Target, a lipopolysaccharide heptosyltransferase family protein from a Gammaproteobacteria bacterium: MERENKRFLIALLRFHGDMVLITPLISTIKRLYPHATIDVLVYKGTAKVLLDDYRINKTYEAHLSSETSFLKKIYKEIRLCLDLKKEKYDYAIFLTTQWRMALFSRLISDAKRAGVGDPKRRGAFWKNSFDVIFPEVGDNHILERKTLILNFFRF

Starting binder, an 86-residue minibinder: SREARRRELFQEMKVIIANEGRPIMAKAAQLKRMKADFERRRNNFPSEGDKARAAEEINDTTSEVGYMIDSMLQKALRILEQIDAL

Predicted complex (target, then binder):
């Protein structure tokens, strides 16, 4: 029997302001997929506004510069990647343009994956890390990004 | 023993990171120099075509660094999976 409960990852590695993108996107996903499981990937300490949102199943935290040794930092990154891969997401939406987003996307390649464009991310490595890339948009971006992301989930 | 095998696998992961990390660091340093040169020449390229070629070289080198890092991480991930299976 085909599973109707789709598993979504929403990744947003920002400190301020951009958290407003997650709430409307969760609402849209739940409207389209009422039984969806939604996990988020955020910087440690930036998910406070999301802590009481019952629609979020699990919050993964990406570490910042913790002054941990280089090897320990790499090990933690690899461990996070493996944990995300084991979740077997159906869809993943990467809302920011850190290099590590492309690495996460490549490690969960069984998912249908959306990234965002950026002037510094025009090379083949970035473009080939996602199934679709939403275009670069101007300063009035929240509504345009939401619309483009919604088109990602249409037949 | 499981402890001996775990130590062996961690050592293999460290070796991969060290061996593959050196060429990655070298290519990243090359990329940093290319970006600095591009910024210095930003308004002084002989032609729009020369500027476009320089930008394309930066994009290609950036992608090369990305592929090198991805390759290293895939190898390290496979070892971590073996460690977890112990």
């Amino acid at each position: 029997m085909e599973r109707e409960n789709k598993r979504f990852l929403i990744a947003l590695l920002r400190f301020h302001g951009d958290m407003v993108l997650i709430t409307p996107l969760i609402s849209t996903i739940k409207r389209l997929y009422p039984h969806a499981t939604i996990d988020v990937l955020v910087y440690k300490g930036t998910a406070k506004v999301l802590l009481d949102d019952y629609r979020i199943n699990k919050t993964y935290e990406a570490h910042l510069s913790s002054e941990t040794s280089f090897l320990k930092k790499i090990y933690k990154e690899i461990r996070l990647c493996l944990d995300l891969k084991k979740e077997k997401y159906d869809y993943a939406i990467f809302l920011t343009t850190q290099w590590r987003m492309a690495l996460f996307s490549r490690l969960i390649s069984d998912a249908k994956r959306a990234g965002v464009g950026d002037p510094k991310r025009r090379g083949a490595f970035w473009k080939n890390s996602f199934d679709v890339i939403f275009p670069e948009v101007g300063d009035n971006h929240i509504l345009e990004r939401k619309t483009l992301i919604l088109n990602f989930f249409r037949f | 023993s499981r402890e001996a095998r775990r130590r062996e696998l961690f050592q293999e992961m460290k070796v991969i990171i060290a061996n593959e990390g050196r060429p990655i660091m070298a290519k990243a340093a090359q990329l940093k120099r290319m970006k600095a040169d591009f910024e210095r020449r930003r308004n002084n390229f002989p032609s729009e075509g020369d500027k476009a070629r320089a930008a394309e070289e930066i994009n290609d080198t950036t992608s090369e660094v990305g592929y090198m890092i991805d390759s290293m991480l895939q190898k390290a991930l496979r070892i971590l999976e073996q460690i977890d299976a112990l």

The site on the target is mostly helical. It offers hydrophobic side chains such as Leu71, Ile74, Tyr75, Ile78, Leu82, Trp99, Leu103 and Phe125, along with the positive charges of Arg79, Lys85, Lys86 and Arg106. The binder meets it with its first and second helices. Plausible as they may seem, the structures and binding effects described here are all computed, never measured. Each mutant is made from the baseline, the best design up to that point, and compared with it.

How is binding affected by F10H?

Result: It isn't, really, according to the prediction. Phe10, in the binder's first helix, rests against the target's Tyr75. The smaller, more polar histidine only grazes that ring, and the binder's Lys14 also loses touch with target Leu71. These contacts seem to contribute little, and the baseline keeps Phe10.

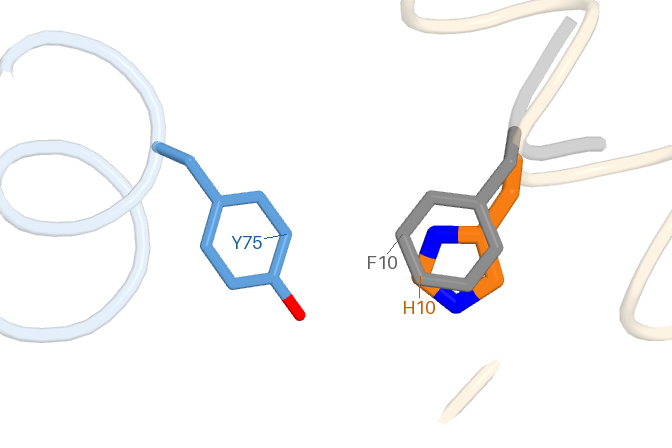
F10H beside target Tyr75, with the old side chain in gray, the new one in orange and target residues in blue. In every panel, a dashed line is a polar contact in that particular model; the text follows the consensus of the predictions, so the two can differ.

Is binding lost with S63D?

Result: No, it is predicted to be gained. Ser63, in the binder's second helix, hydrogen bonds to the backbone of the target's Ala124 and Phe125 and lies against Phe125. Aspartate preserves all of this and also reaches Gly123 in a target loop. A carboxylate is a good acceptor for backbone NH groups, so it may anchor this spot more firmly than a hydroxyl does. S63D joins the baseline.

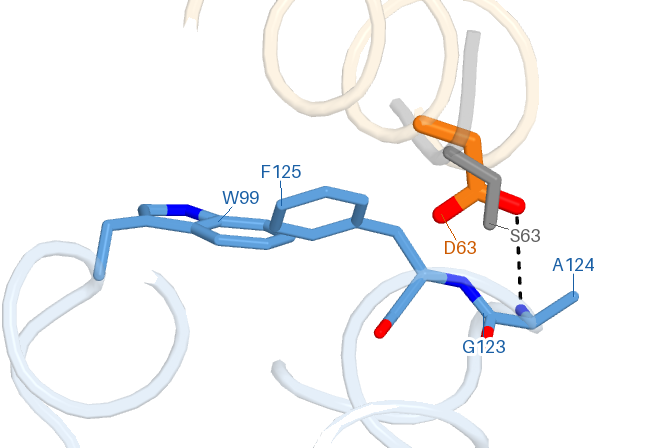
S63D with target Trp99, Gly123, Ala124 and Phe125.

For binding to the target, is the Y67K mutant an upgrade or a downgrade?

Result: A predicted downgrade. Tyr67, a turn further along the second helix, leans on the target's Phe125, whereas lysine hardly meets it. A thin, flexible chain ending in a charge is probably a poor substitute for a broad ring against this aromatic surface. Tyr67 stays.

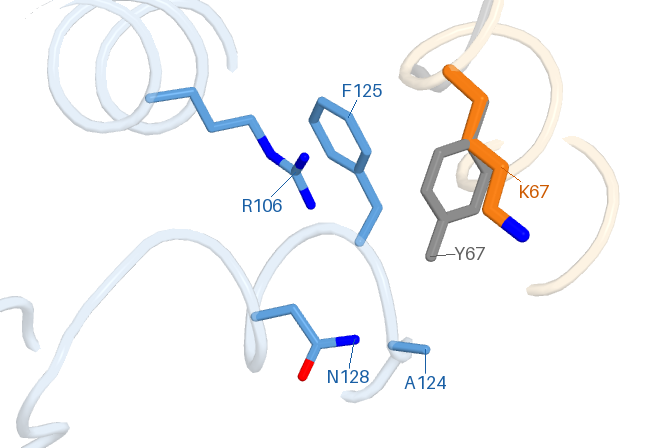
Y67K with target Arg106, Ala124, Phe125 and Asn128.

Could you check whether L73Y gives the target a stronger partner than the baseline?

Result: Yes, a far stronger one in the model. Leu73, in the binder's second helix, touches the target's Ile78 and Leu103. Tyrosine holds on to both and extends to Ile74, Glu77 and Leu107. The likely explanation is that leucine leaves room unfilled between the target's helices. The ring can cover more of that hydrophobic surface, and its polar tip may suit the neighborhood of Glu77. L73Y is carried forward alongside S63D.

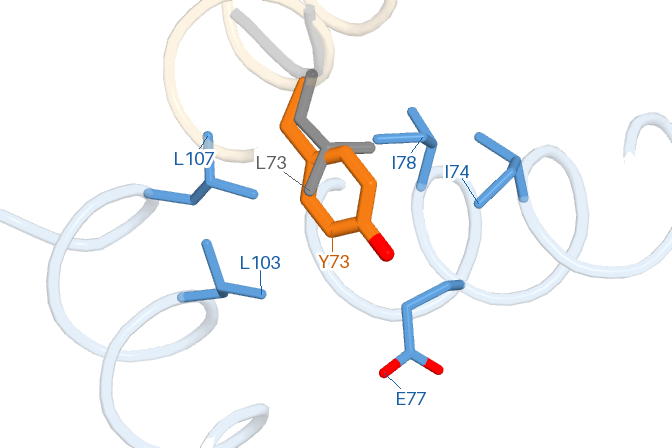
L73Y with target Ile74, Glu77, Ile78, Leu103 and Leu107.

Hypothetically, would I17K make this binder worse at binding the target or better?

Result: Worse, the prediction says. Ile17, in the first helix, nestles against the target's Phe70, Leu71 and Ile74. Lysine still reaches Leu71 and Ile74 but lets go of Phe70. The binder's Phe10 and Met13 also leave target Tyr75, which its Leu80 now touches, and its Tyr73 loses target Ile74. A charge in this oily patch appears to unsettle the surrounding packing. The baseline retains Ile17.

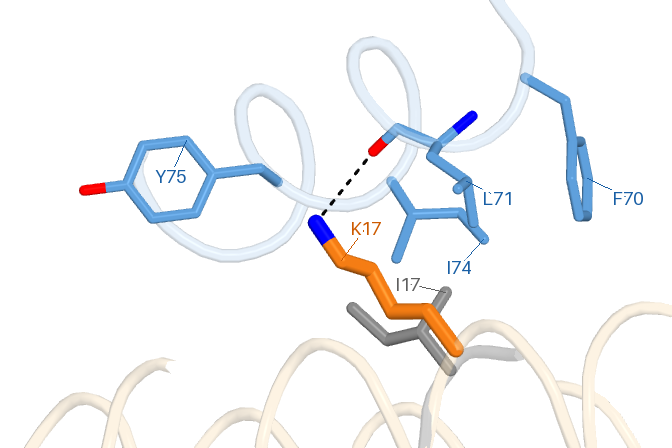
I17K with target Phe70, Leu71, Ile74 and Tyr75.

Could you tell me whether the G66L mutant loses or gains affinity relative to the baseline?

Result: It gains predicted affinity. With no side chain, Gly66 in the second helix only skims the target's Leu103 and Phe125. Leucine settles against Trp99 and Phe125. Elsewhere, the binder's Leu77 picks up target Leu107, while its Asp63 gives up target Gly123. Filling a gap beside aromatic rings with a hydrophobic side chain probably accounts for the gain, and leucine also favors a helix more than glycine does. G66L enters the baseline.

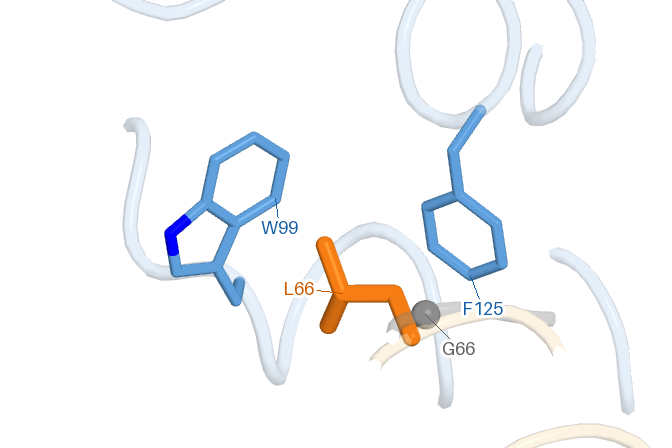
G66L with target Trp99 and Phe125.

What does E81D do to binding?

Result: Not much, as modelled. Glu81, toward the end of the second helix, touches the target's Leu82 and forms a salt bridge with Lys85. The shorter aspartate keeps Leu82 but loses the bridge. Nearby, the binder's Leu77 trades target Ile78 for Lys85, its Leu80 gains target Tyr75, and its Asp84 no longer lies against target Lys86. The bridge may be worth little, or the shifts may offset its loss. Glu81 remains.

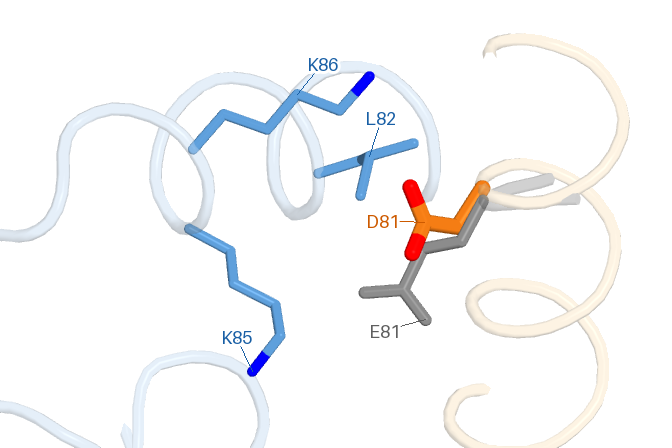
E81D with target Leu82, Lys85 and Lys86.

Is binding lost with E81A?

Result: No, it is expected to be preserved. Alanine removes the charge altogether, and with it the bridge to the target's Lys85. It still touches Leu82, and the binder's Leu77 again meets target Lys85. Together with E81D, this suggests that the bridge is dispensable, as charge pairs competing with water often are. The baseline is unchanged.

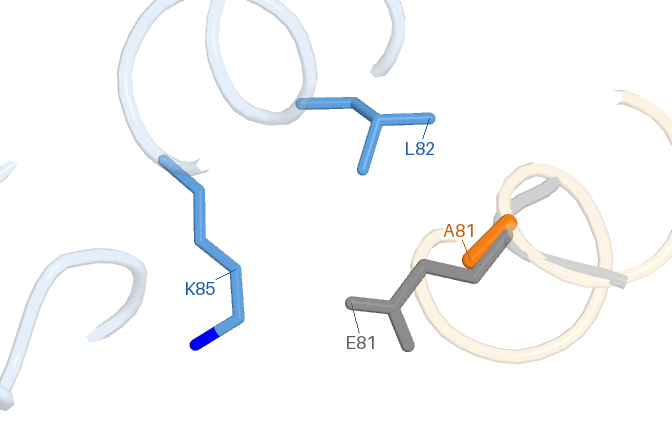
E81A with target Leu82 and Lys85.

Is the F10T mutant an upgrade or a downgrade for binding?

Result: Neither; the model sees a sideways move. Where the binder's Phe10 meets the target's Tyr75, the short threonine makes no lasting contact with the target at all. Since histidine is tolerated too, this ring pairing looks incidental to the interface. Phe10 is kept.

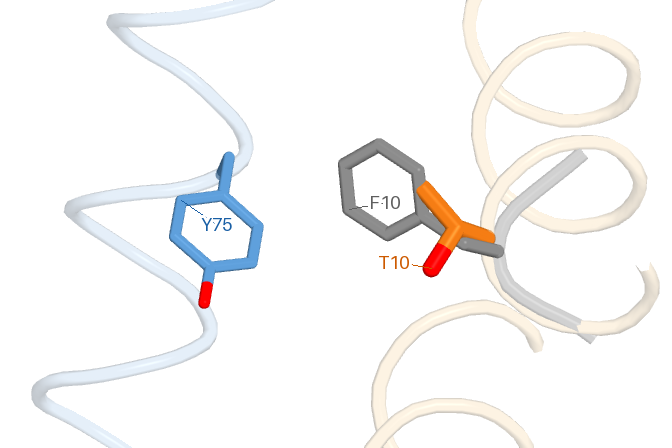
F10T with target Tyr75.

Does I17Q give the target a stronger partner than the baseline?

Result: No, a weaker one by prediction. Glutamine keeps the target's Phe70 but loses Leu71 and Ile74, which the binder's Ile17 also covers. Further away, binder Asp63 regains target Gly123, while binder Leu77 and Asp84 slip off target Leu107 and Lys86, respectively. Glutamine is neutral, so charge alone is unlikely to explain the pattern at position 17. Both replacements are polar and flexible, and the patch seems to prefer a compact hydrophobic side chain. Ile17 stays.

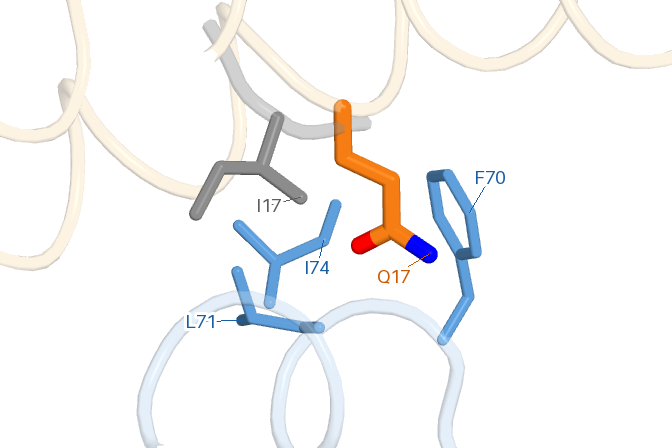
I17Q with target Phe70, Leu71 and Ile74.

Would D84N make this binder worse at binding the target or better?

Result: Neither better nor worse in the calculation. Asp84, near the binder's C-terminus, forms salt bridges with the target's Arg79 and Lys86. Asparagine, similar in size but uncharged, gives these up and rests on Leu82. As at position 81, pairing charges at this end of the site appears to add little. The baseline keeps Asp84.

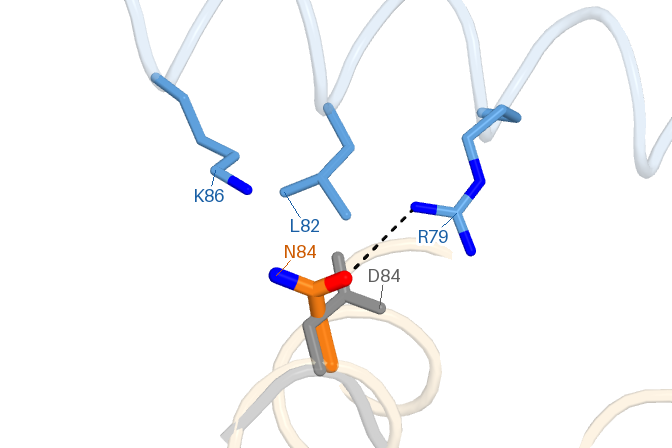
D84N with target Arg79, Leu82 and Lys86.

Does the L77A mutant lose or gain affinity relative to the baseline?

Result: Neither gain nor loss is predicted. Leu77, in the second helix, sits against the target's Ile78, Cys81, Leu82 and Leu107, and alanine only brushes Ile78, Leu82 and Leu107. The binder's Gln74, Ala76 and Asp84 also lose packing against target Leu107, Ile78 and Lys86, respectively, while its Leu80 gains target Tyr75. Losing so much hydrophobic contact would normally carry a cost, and the contacts do not explain why none shows. Leu77 is retained.

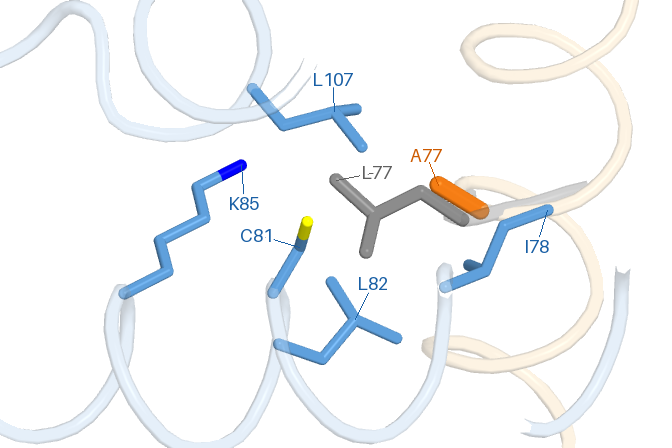
L77A with target Ile78, Cys81, Leu82, Lys85 and Leu107.

How is binding affected by M72Y?

Result: Negatively, and by a large predicted margin. Met72, in the second helix, touches the target's Ile74, and so does tyrosine. The losses lie elsewhere: the binder's Phe10 leaves target Tyr75, its Ile17 leaves target Phe70, and its Leu77 leaves target Leu107. A rigid, bulky ring may not fit where methionine can bend, nudging both binder helices out of place, though these contacts alone hardly account for so large a drop. Met72 stays.

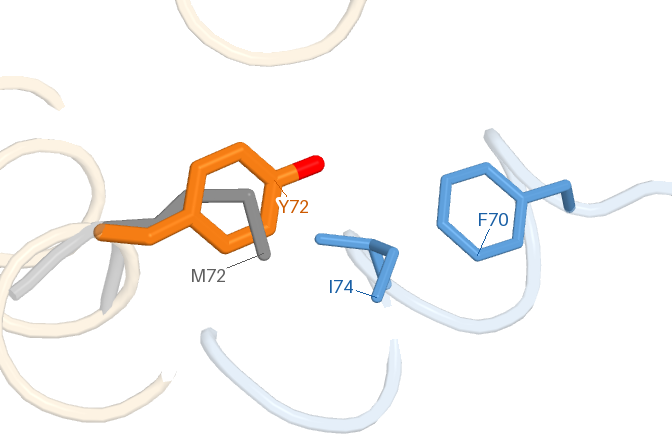
M72Y with target Phe70 and Ile74.

Is binding lost with K14F?

Result: No, the model has it holding steady. Lys14, in the first helix, lies along the target's Leu71, and phenylalanine meets Tyr75 instead. One contact is exchanged for another, apparently of similar worth, so making this position hydrophobic brings no evident benefit. The baseline keeps Lys14.

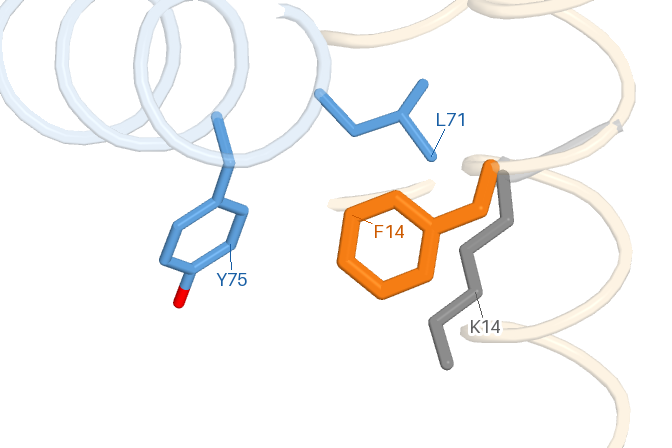
K14F with target Leu71 and Tyr75.

For binding to the target, is the Y73F mutant an upgrade or a downgrade?

Result: A downgrade, as computed. Phenylalanine lacks only the hydroxyl of the binder's Tyr73. It maintains contact with the target's Ile74, Glu77, Ile78 and Leu107 but loses Leu103. The hydroxyl may help seat the ring or suit the polar surroundings of Glu77, although no specific hydrogen bond is evident. Tyr73 is kept.

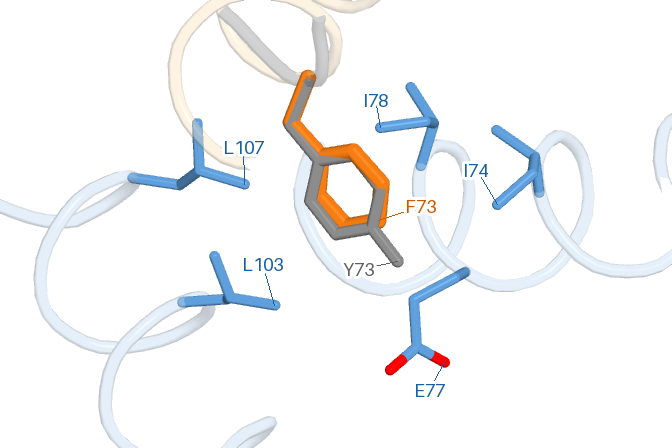
Y73F with target Ile74, Glu77, Ile78, Leu103 and Leu107.

The best design overall carries S63D, G66L and L73Y. It is predicted to bind far better than the starting binder, and its interface is modelled with confidence.

Final binder: SREARRRELFQEMKVIIANEGRPIMAKAAQLKRMKADFERRRNNFPSEGDKARAAEEINDTTDEVLYMIDSMYQKALRILEQIDAL

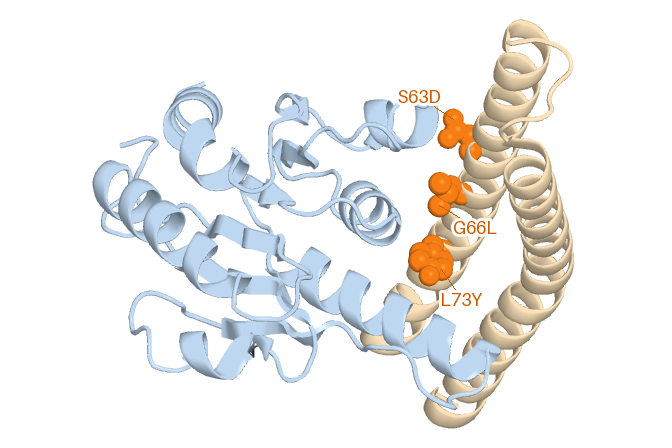
The final complex, with the target in pale blue, the binder in pale orange and the side chains that differ from the start as orange spheres.

What, then, does this target want from a binder? The predictions favor a second helix that fills the site's hydrophobic spaces closely. Tyrosine at binder position 73 brings the largest gain, reaching across target Ile74, Glu77, Ile78, Leu103 and Leu107, and it is preferred to both leucine and phenylalanine. Around the target's Phe125, the favored binder residues are aspartate at 63 to hydrogen bond with the backbone, leucine at 66 to meet Trp99 and Phe125, and tyrosine at 67. On the first helix, position 17 does best with a hydrophobic isoleucine against target Phe70, Leu71 and Ile74.

The predictions argue against polar side chains at binder position 17, lysine at 67 and, above all, a bulky tyrosine in place of Met72. Positions 10, 14, 77, 81 and 84 tolerate the single mutations tried, so the salt bridges near the binder's C-terminus look less important than a snug fit along the middle of its second helix.